Side-chain swaps in a minibinder against a Streptomyces family I36 protein

The target was a peptidase inhibitor family I36 protein from Streptomyces.

Target sequence: MNARRKFLSVGAATVAALGATLVTAPDASARSMRGCDFPRVCFYKTQADYDAHRPTAAYKDVTSGFQKLGSRARGSVKAVNTRNDDGAIVTFANKPGTVCVQADSWWHFGSDVVTHIRIVDSPTC

Starting binder sequence: MLSFYNKKGNTIYEFEIGLAKIDDKKKIQGLYRIITVKDGKIIESTELLLNKKEIKEILKELKKEPLKEETGISFEEFEKELNKIKKEYQ

Predicted complex (target, then binder):
């Protein structure tokens, strides 16, 4: 907990520079988040990929069943869902159950090895 | 996506809120990052993944030392949007 207190005690100051790229999205079809363009669900193989705004895989189809993630998506550290009305359900190799990455959001998977995706016509699955 | 950006000198501060549904329960993660940039490249980054309680604690500390200059959205706008999410996510 000390590192987190140090973060807070540093008095996190906000100064203009790179944030401008996140403030204005004048067109929904032009919306981009962490390099992921609407209407995609993007995966980031490593933290460095996420930091660089460089998705390593993307999916955009609503499907009736799960799709197996390709090698550039499997085991990704994060996913970003740019869709407005559709959630992204993912499954894992190392645990049962699913996670719904909600519309217009993201999720960090931790030690879970993500293996499949299904985009569904519901923002909260 | 709910996010808050700022930069002070060579350091970038990012605070983003992630939303998921797990076993029919709404879940929230906060991502707080401190990033050092030199010559247009990220040379160091520290990341904290925060649960709901930790998000609340960080927001309290940020209120004590409000930012002088802002990028992206203001801290007040960020807090308003987060309060909307908290109502929805309990």

All structures and binding outcomes here were computational predictions, and none was measured.

Trial 1 put valine in place of binder Ile17, and the complex was predicted to be less tight than with the parent sequence, the best design up to that point. Ile17, in the binder's second strand, had hydrogen-bonded through its backbone to target Trp106. The variant could not be placed confidently on the target. Valine has the same backbone groups, so that contact did not explain the result.

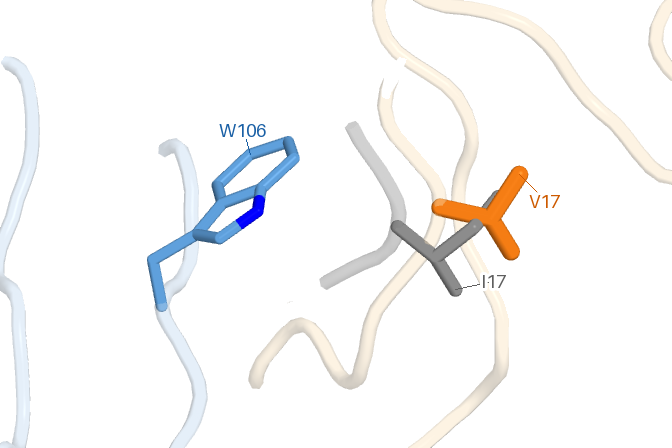
Valine in place of Ile17 near target Trp106, with the old side chain gray, the new one orange and target residues blue. Dashes in these pictures mark polar contacts in a single prediction; a bond that most other predictions lack is treated as absent in the text.

Trial 2 put methionine in place of binder Gly18 and aspartate in place of Glu54. Next to the parent sequence, this variant was predicted to bind worse. Gly18, in the second strand, had grazed target Ser105, Trp106 and Trp107, while helical Glu54 had no lasting contact. No reliable pose emerged. Methionine may have crowded the target strand, but the swaps were not separated.

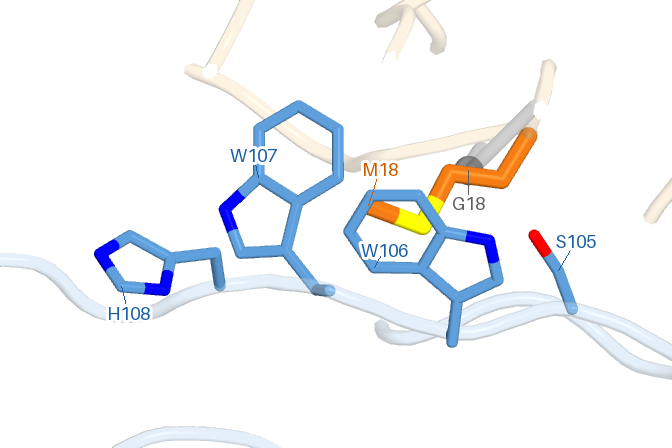
Methionine in place of Gly18, beside target Ser105, Trp106, Trp107 and His108.

In trial 3, phenylalanine in place of binder Arg33 was a predicted setback for binding. From the third strand, Arg33 had formed a salt bridge with target Asp51 while lying near the like-charged target Arg34. The variant's position on the target was uncertain. A neutral ring removes both the attraction and the repulsion, and the attraction probably mattered more.

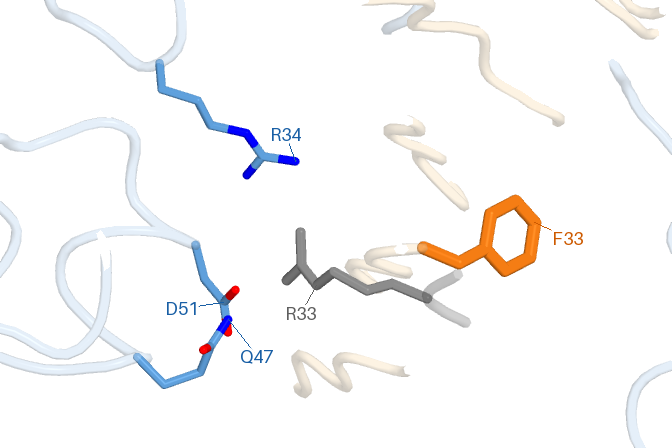
Phenylalanine in place of Arg33, with target Arg34, Gln47 and Asp51.

In trial 4, tryptophan in place of binder Gly18, taken on its own, appeared to disfavor predicted binding. The glycine's light contact with target Ser105 to Trp107 gave way to an unreliable pose. Together with the methionine variant, this suggested little room for a large side chain here.

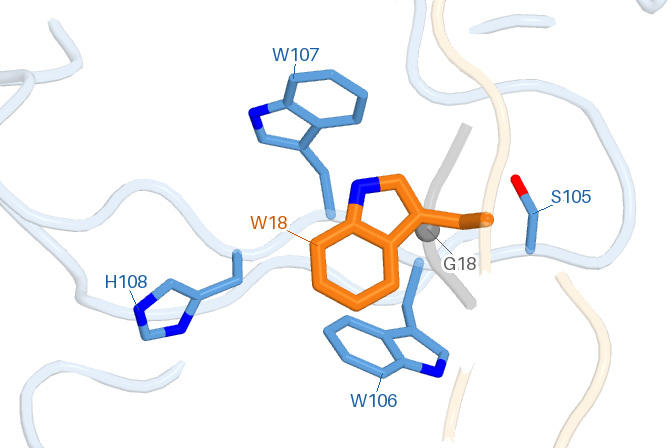
Tryptophan in place of Gly18, next to target Ser105 through His108.

Trial 5 combined methionine in place of binder Tyr32 with phenylalanine in place of Thr71, and the complex was computed to be less tight than with the parent sequence. Tyr32, in the third strand, had only brushed target Phe7, as loop residue Thr71 had target Gly19. The variant had no dependable pose, and such faint contacts did not explain why.

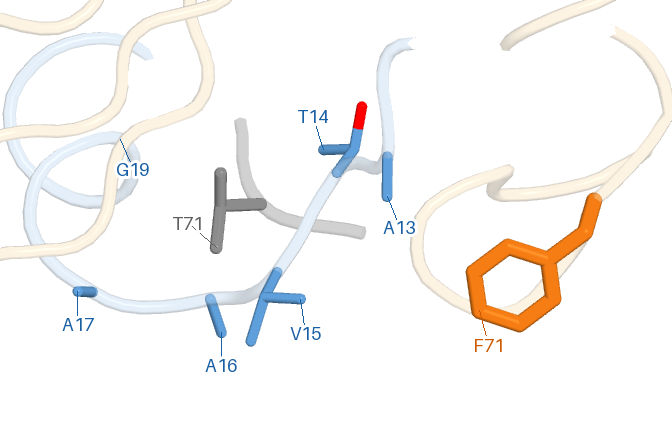
Phenylalanine in place of Thr71, with target Ala13 through Ala17 and Gly19.

Trial 6 put tryptophan in place of binder Ile17, and the variant was expected to bind worse than the parent sequence. Without a trustworthy pose, the fate of the backbone bond to target Trp106 was unknown. Since a smaller and a larger residue had both lost ground, isoleucine's particular shape may have helped hold this strand in position.

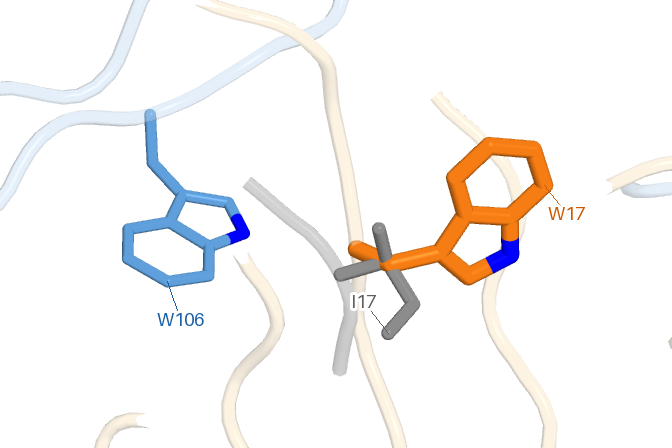
Tryptophan in place of Ile17, shown with target Trp106.

In trial 7, phenylalanine in place of binder Tyr32 with isoleucine in place of Gly72 was a setback for modelled binding. Tyr32 had skimmed target Phe7, Gly72 had no regular contact, and the variant could not be placed reliably. Loops often rely on glycine's flexibility, but neither swap was tested alone.

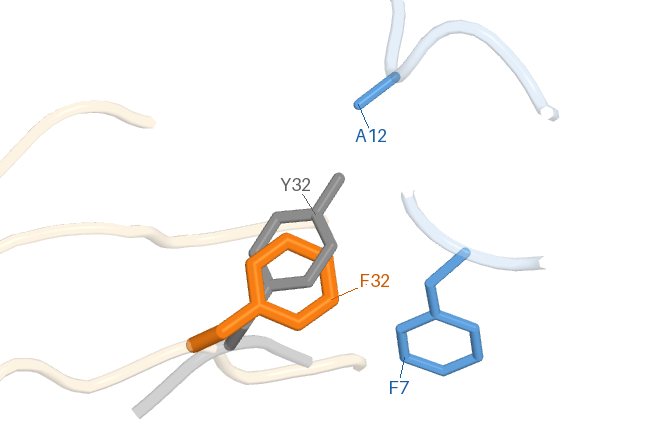
Phenylalanine in place of Tyr32, near target Phe7 and Ala12.

In trial 8, isoleucine in place of binder Leu19 with glutamine in place of Ala20 appeared to disfavor predicted binding. Leu19 had paired its backbone with those of target Gln102 and Trp106, made another backbone hydrogen bond to Ser105 and rested against Gln102. Ala20 had lain against target Trp107. The variant's pose was unresolved. Either branching close to the backbone or a longer polar side chain could have disturbed this closely fitted part of the second strand.

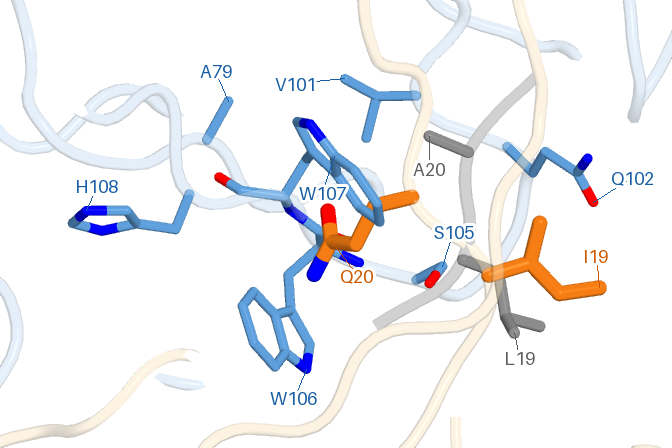
Isoleucine in place of Leu19 and glutamine in place of Ala20, with target Val101, Gln102 and Ser105 through His108.

Trial 9 put glutamine in place of binder Lys21 and tyrosine in place of Glu47, giving a complex predicted to be looser than with the parent sequence. Lys21 had lain against target Cys100, their backbones hydrogen-bonded. Glu47, in the fourth strand, had a hydrogen bond to target Gln47 and a salt bridge to Lys78, though it sat near the like-charged Asp51. No convincing pose was found. Tyrosine cannot make that salt bridge, but either swap could have been responsible.

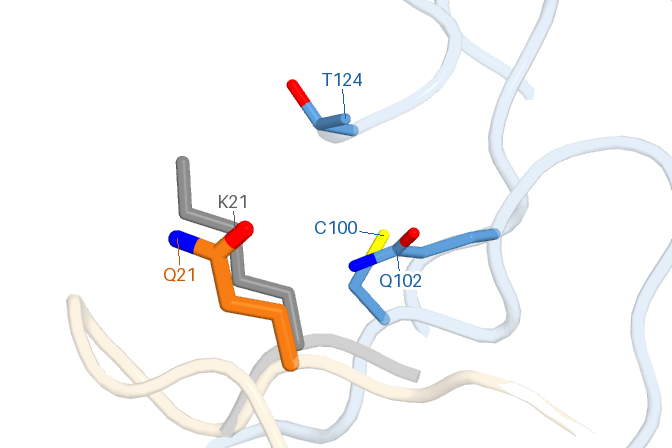
Glutamine in place of Lys21, with target Cys100, Gln102 and Thr124.

Trial 10 put aspartate in place of binder Gln29, and next to the parent sequence the variant was modelled to bind worse. From the third strand, Gln29 had lain against target Trp106 and Trp107 and hydrogen-bonded to the His108 backbone. The variant's placement was uncertain. Shorter, charged and lacking a side-chain hydrogen-bond donor, aspartate was probably a poor match for this aromatic patch.

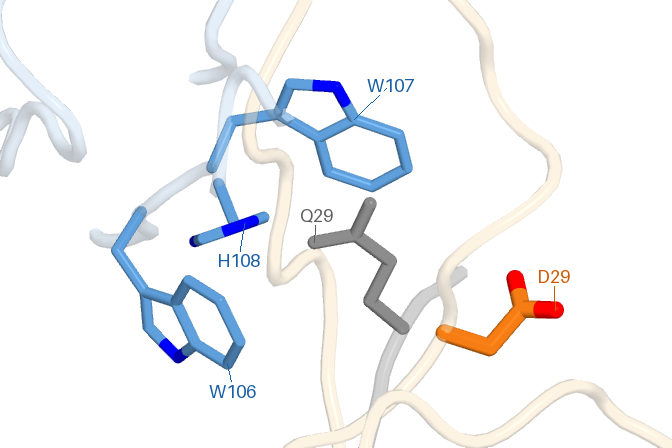
Aspartate in place of Gln29, beside target Trp106, Trp107 and His108.

In trial 11, serine in place of binder Ile22 with glutamine in place of Leu48 was a predicted improvement for binding. Ile22, in the second strand, had nestled against target Val99 and Trp107, whereas serine only grazed Thr98 and Val99. Gln48, in the fourth strand, met target Phe7 as leucine had. The pose shifted, and these contacts did not explain the gain. Both swaps entered the parent sequence.

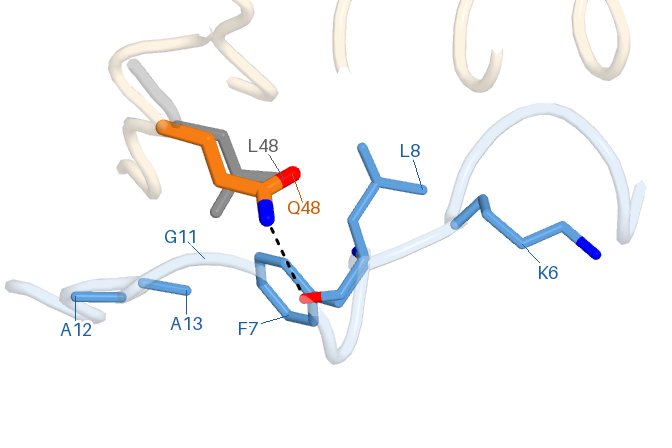
Glutamine in place of Leu48, near target Lys6, Phe7 and Leu8.

In trial 12, valine in place of binder Glu16 with isoleucine in place of Val37 appeared to disfavor computed binding. Glu16, in the second strand, had a salt bridge to target Arg34, a hydrogen bond to Tyr50 and close contact with Trp106. Valine kept only a faint touch on Trp106, and position 37 had no stable contact before or after.

As the pose moved, binder Met1 and Lys21 reached target Ser105 and Thr124, respectively, and binder Glu47 left the like-charged target Asp51, but binder Leu19 lost its backbone pairing with target Trp106. Losing the glutamate's polar contacts was the likeliest cause, though it was not isolated.

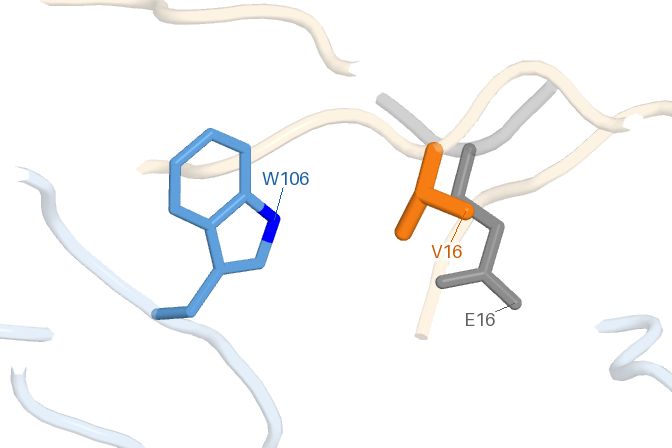
Valine in place of Glu16, shown with target Trp106.

Trial 13 put glutamine in place of binder Lys21 and leucine in place of Thr71, and the complex was predicted to be less tight than with the parent sequence. Glutamine kept the backbone bond to target Cys100, but leucine lost the contact that Thr71 now had with target Pro26. The pose changed, and binder Gln29 came off target Trp106. The lost packing may have contributed.

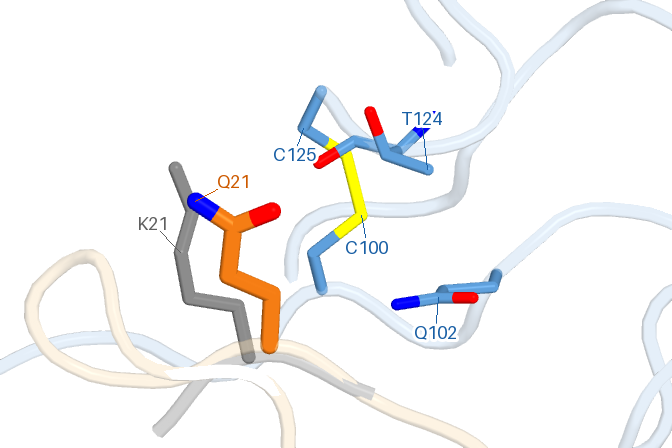
Glutamine in place of Lys21, among target Cys100, Gln102, Thr124 and Cys125.

Trial 14 tested glutamine in place of binder Lys21 alone, and the variant was expected to bind worse than the parent sequence. No reliable pose was obtained. The swap was thus unfavorable by itself, although lysine's backbone bond to target Cys100 did not explain why its side chain mattered.

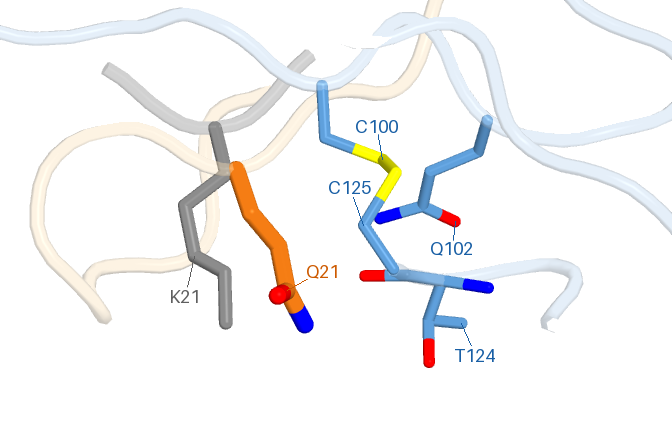
The single swap of glutamine in place of Lys21, with target Cys100, Gln102, Thr124 and Cys125.

In trial 15, phenylalanine in place of binder Gln29 was a large predicted setback for binding. Gln29 had fitted against target Trp106, Trp107 and His108 and hydrogen-bonded to the His108 backbone, while the variant could not be positioned with confidence. A ring might seem suited to aromatic neighbors, but this and the aspartate result suggested that the site needed glutamine's slim, neutral, hydrogen-bonding side chain.

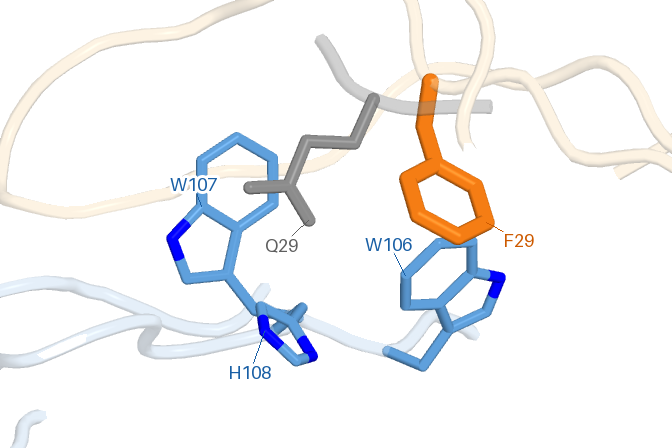
Phenylalanine in place of Gln29, facing target Trp106, Trp107 and His108.

In trial 16, isoleucine in place of binder Ser22, taken on its own, appeared to favor predicted binding strongly. Serine had scarcely reached target Thr98 and Val99. With a shift in pose, isoleucine again packed against Val99 and Trp107, probably covering nonpolar surface that serine left open. This variant became the parent sequence. It differed from the start only by Gln48, which pointed to that swap as the source of the gain in trial 11.

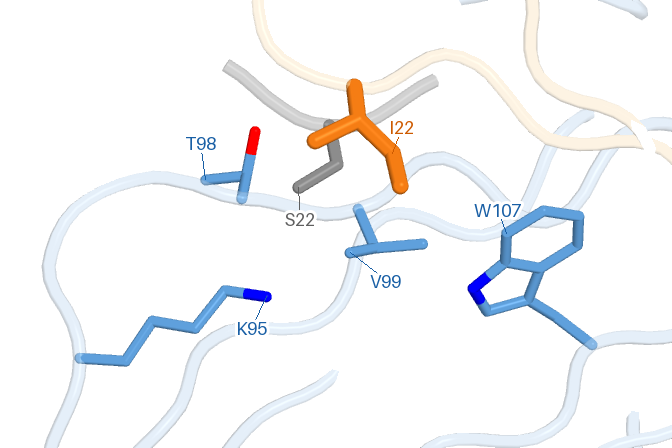
Isoleucine in place of Ser22, with target Lys95, Thr98, Val99 and Trp107.

Trial 17 put lysine in place of binder Glu65 and leucine in place of Lys86, and the complex was predicted to be tighter than with the parent sequence. Glu65, in a loop, had touched target Arg4, whereas lysine had no lasting contact. Position 86, in the second helix, had none before or after. The pose shifted, but the contacts did not account for the gain or divide it between the swaps. Both were kept.

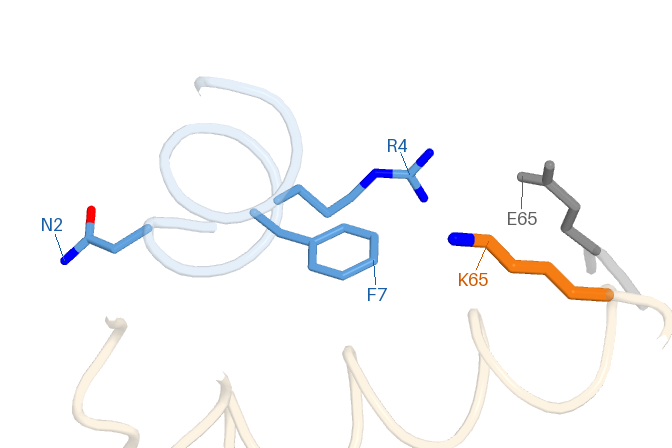
Lysine in place of Glu65, near target Asn2, Arg4 and Phe7.

The best design overall came from trial 17 and differed from the start by Gln48, Lys65 and Leu86. It was predicted to bind far better than the starting binder, with a confidently modelled interface.

Final binder sequence: MLSFYNKKGNTIYEFEIGLAKIDDKKKIQGLYRIITVKDGKIIESTEQLLNKKEIKEILKELKKKPLKEETGISFEEFEKELNKILKEYQ

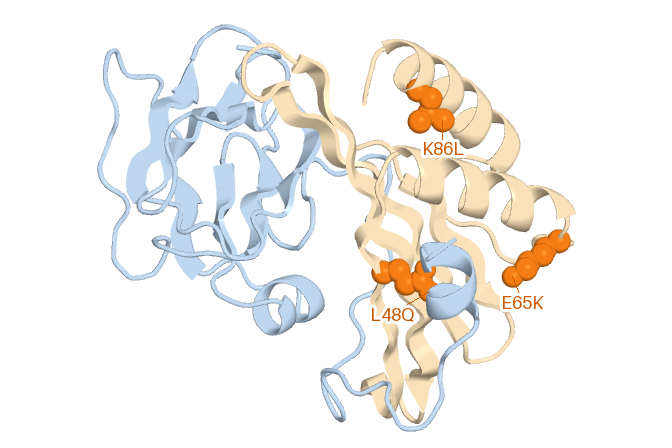
The final complex, with the target pale blue, the binder pale orange and side chains that differ from the start as orange spheres.

The predictions favored a binder strand laid along target Val99 to His108, with backbone hydrogen bonds from binder positions 17, 19 and 21. Isoleucine was preferred at 17, glycine at 18 and lysine at 21, and Leu19 and Ala20 were best retained as a pair. Position 22 called for a hydrophobic side chain against target Val99 and Trp107, and position 29 for glutamine, reaching across the tryptophans to the His108 backbone. Binder Met1, Leu31 and Leu49 also covered target Trp106.

Around this center, the models favored complementary charges: binder Glu14 and Glu16 against target Arg34, binder Arg33 against target Asp51, and binder Glu47 against target Lys78, though only Arg33 was changed alone. Glutamine was preferred to leucine at binder position 48, and Lys65 and Leu86 helped as a pair, for reasons the contacts left unclear. The predictions argued against bulk at 18, a small polar residue at 22, an acid or a ring at 29, and trading salt bridges for hydrophobic side chains.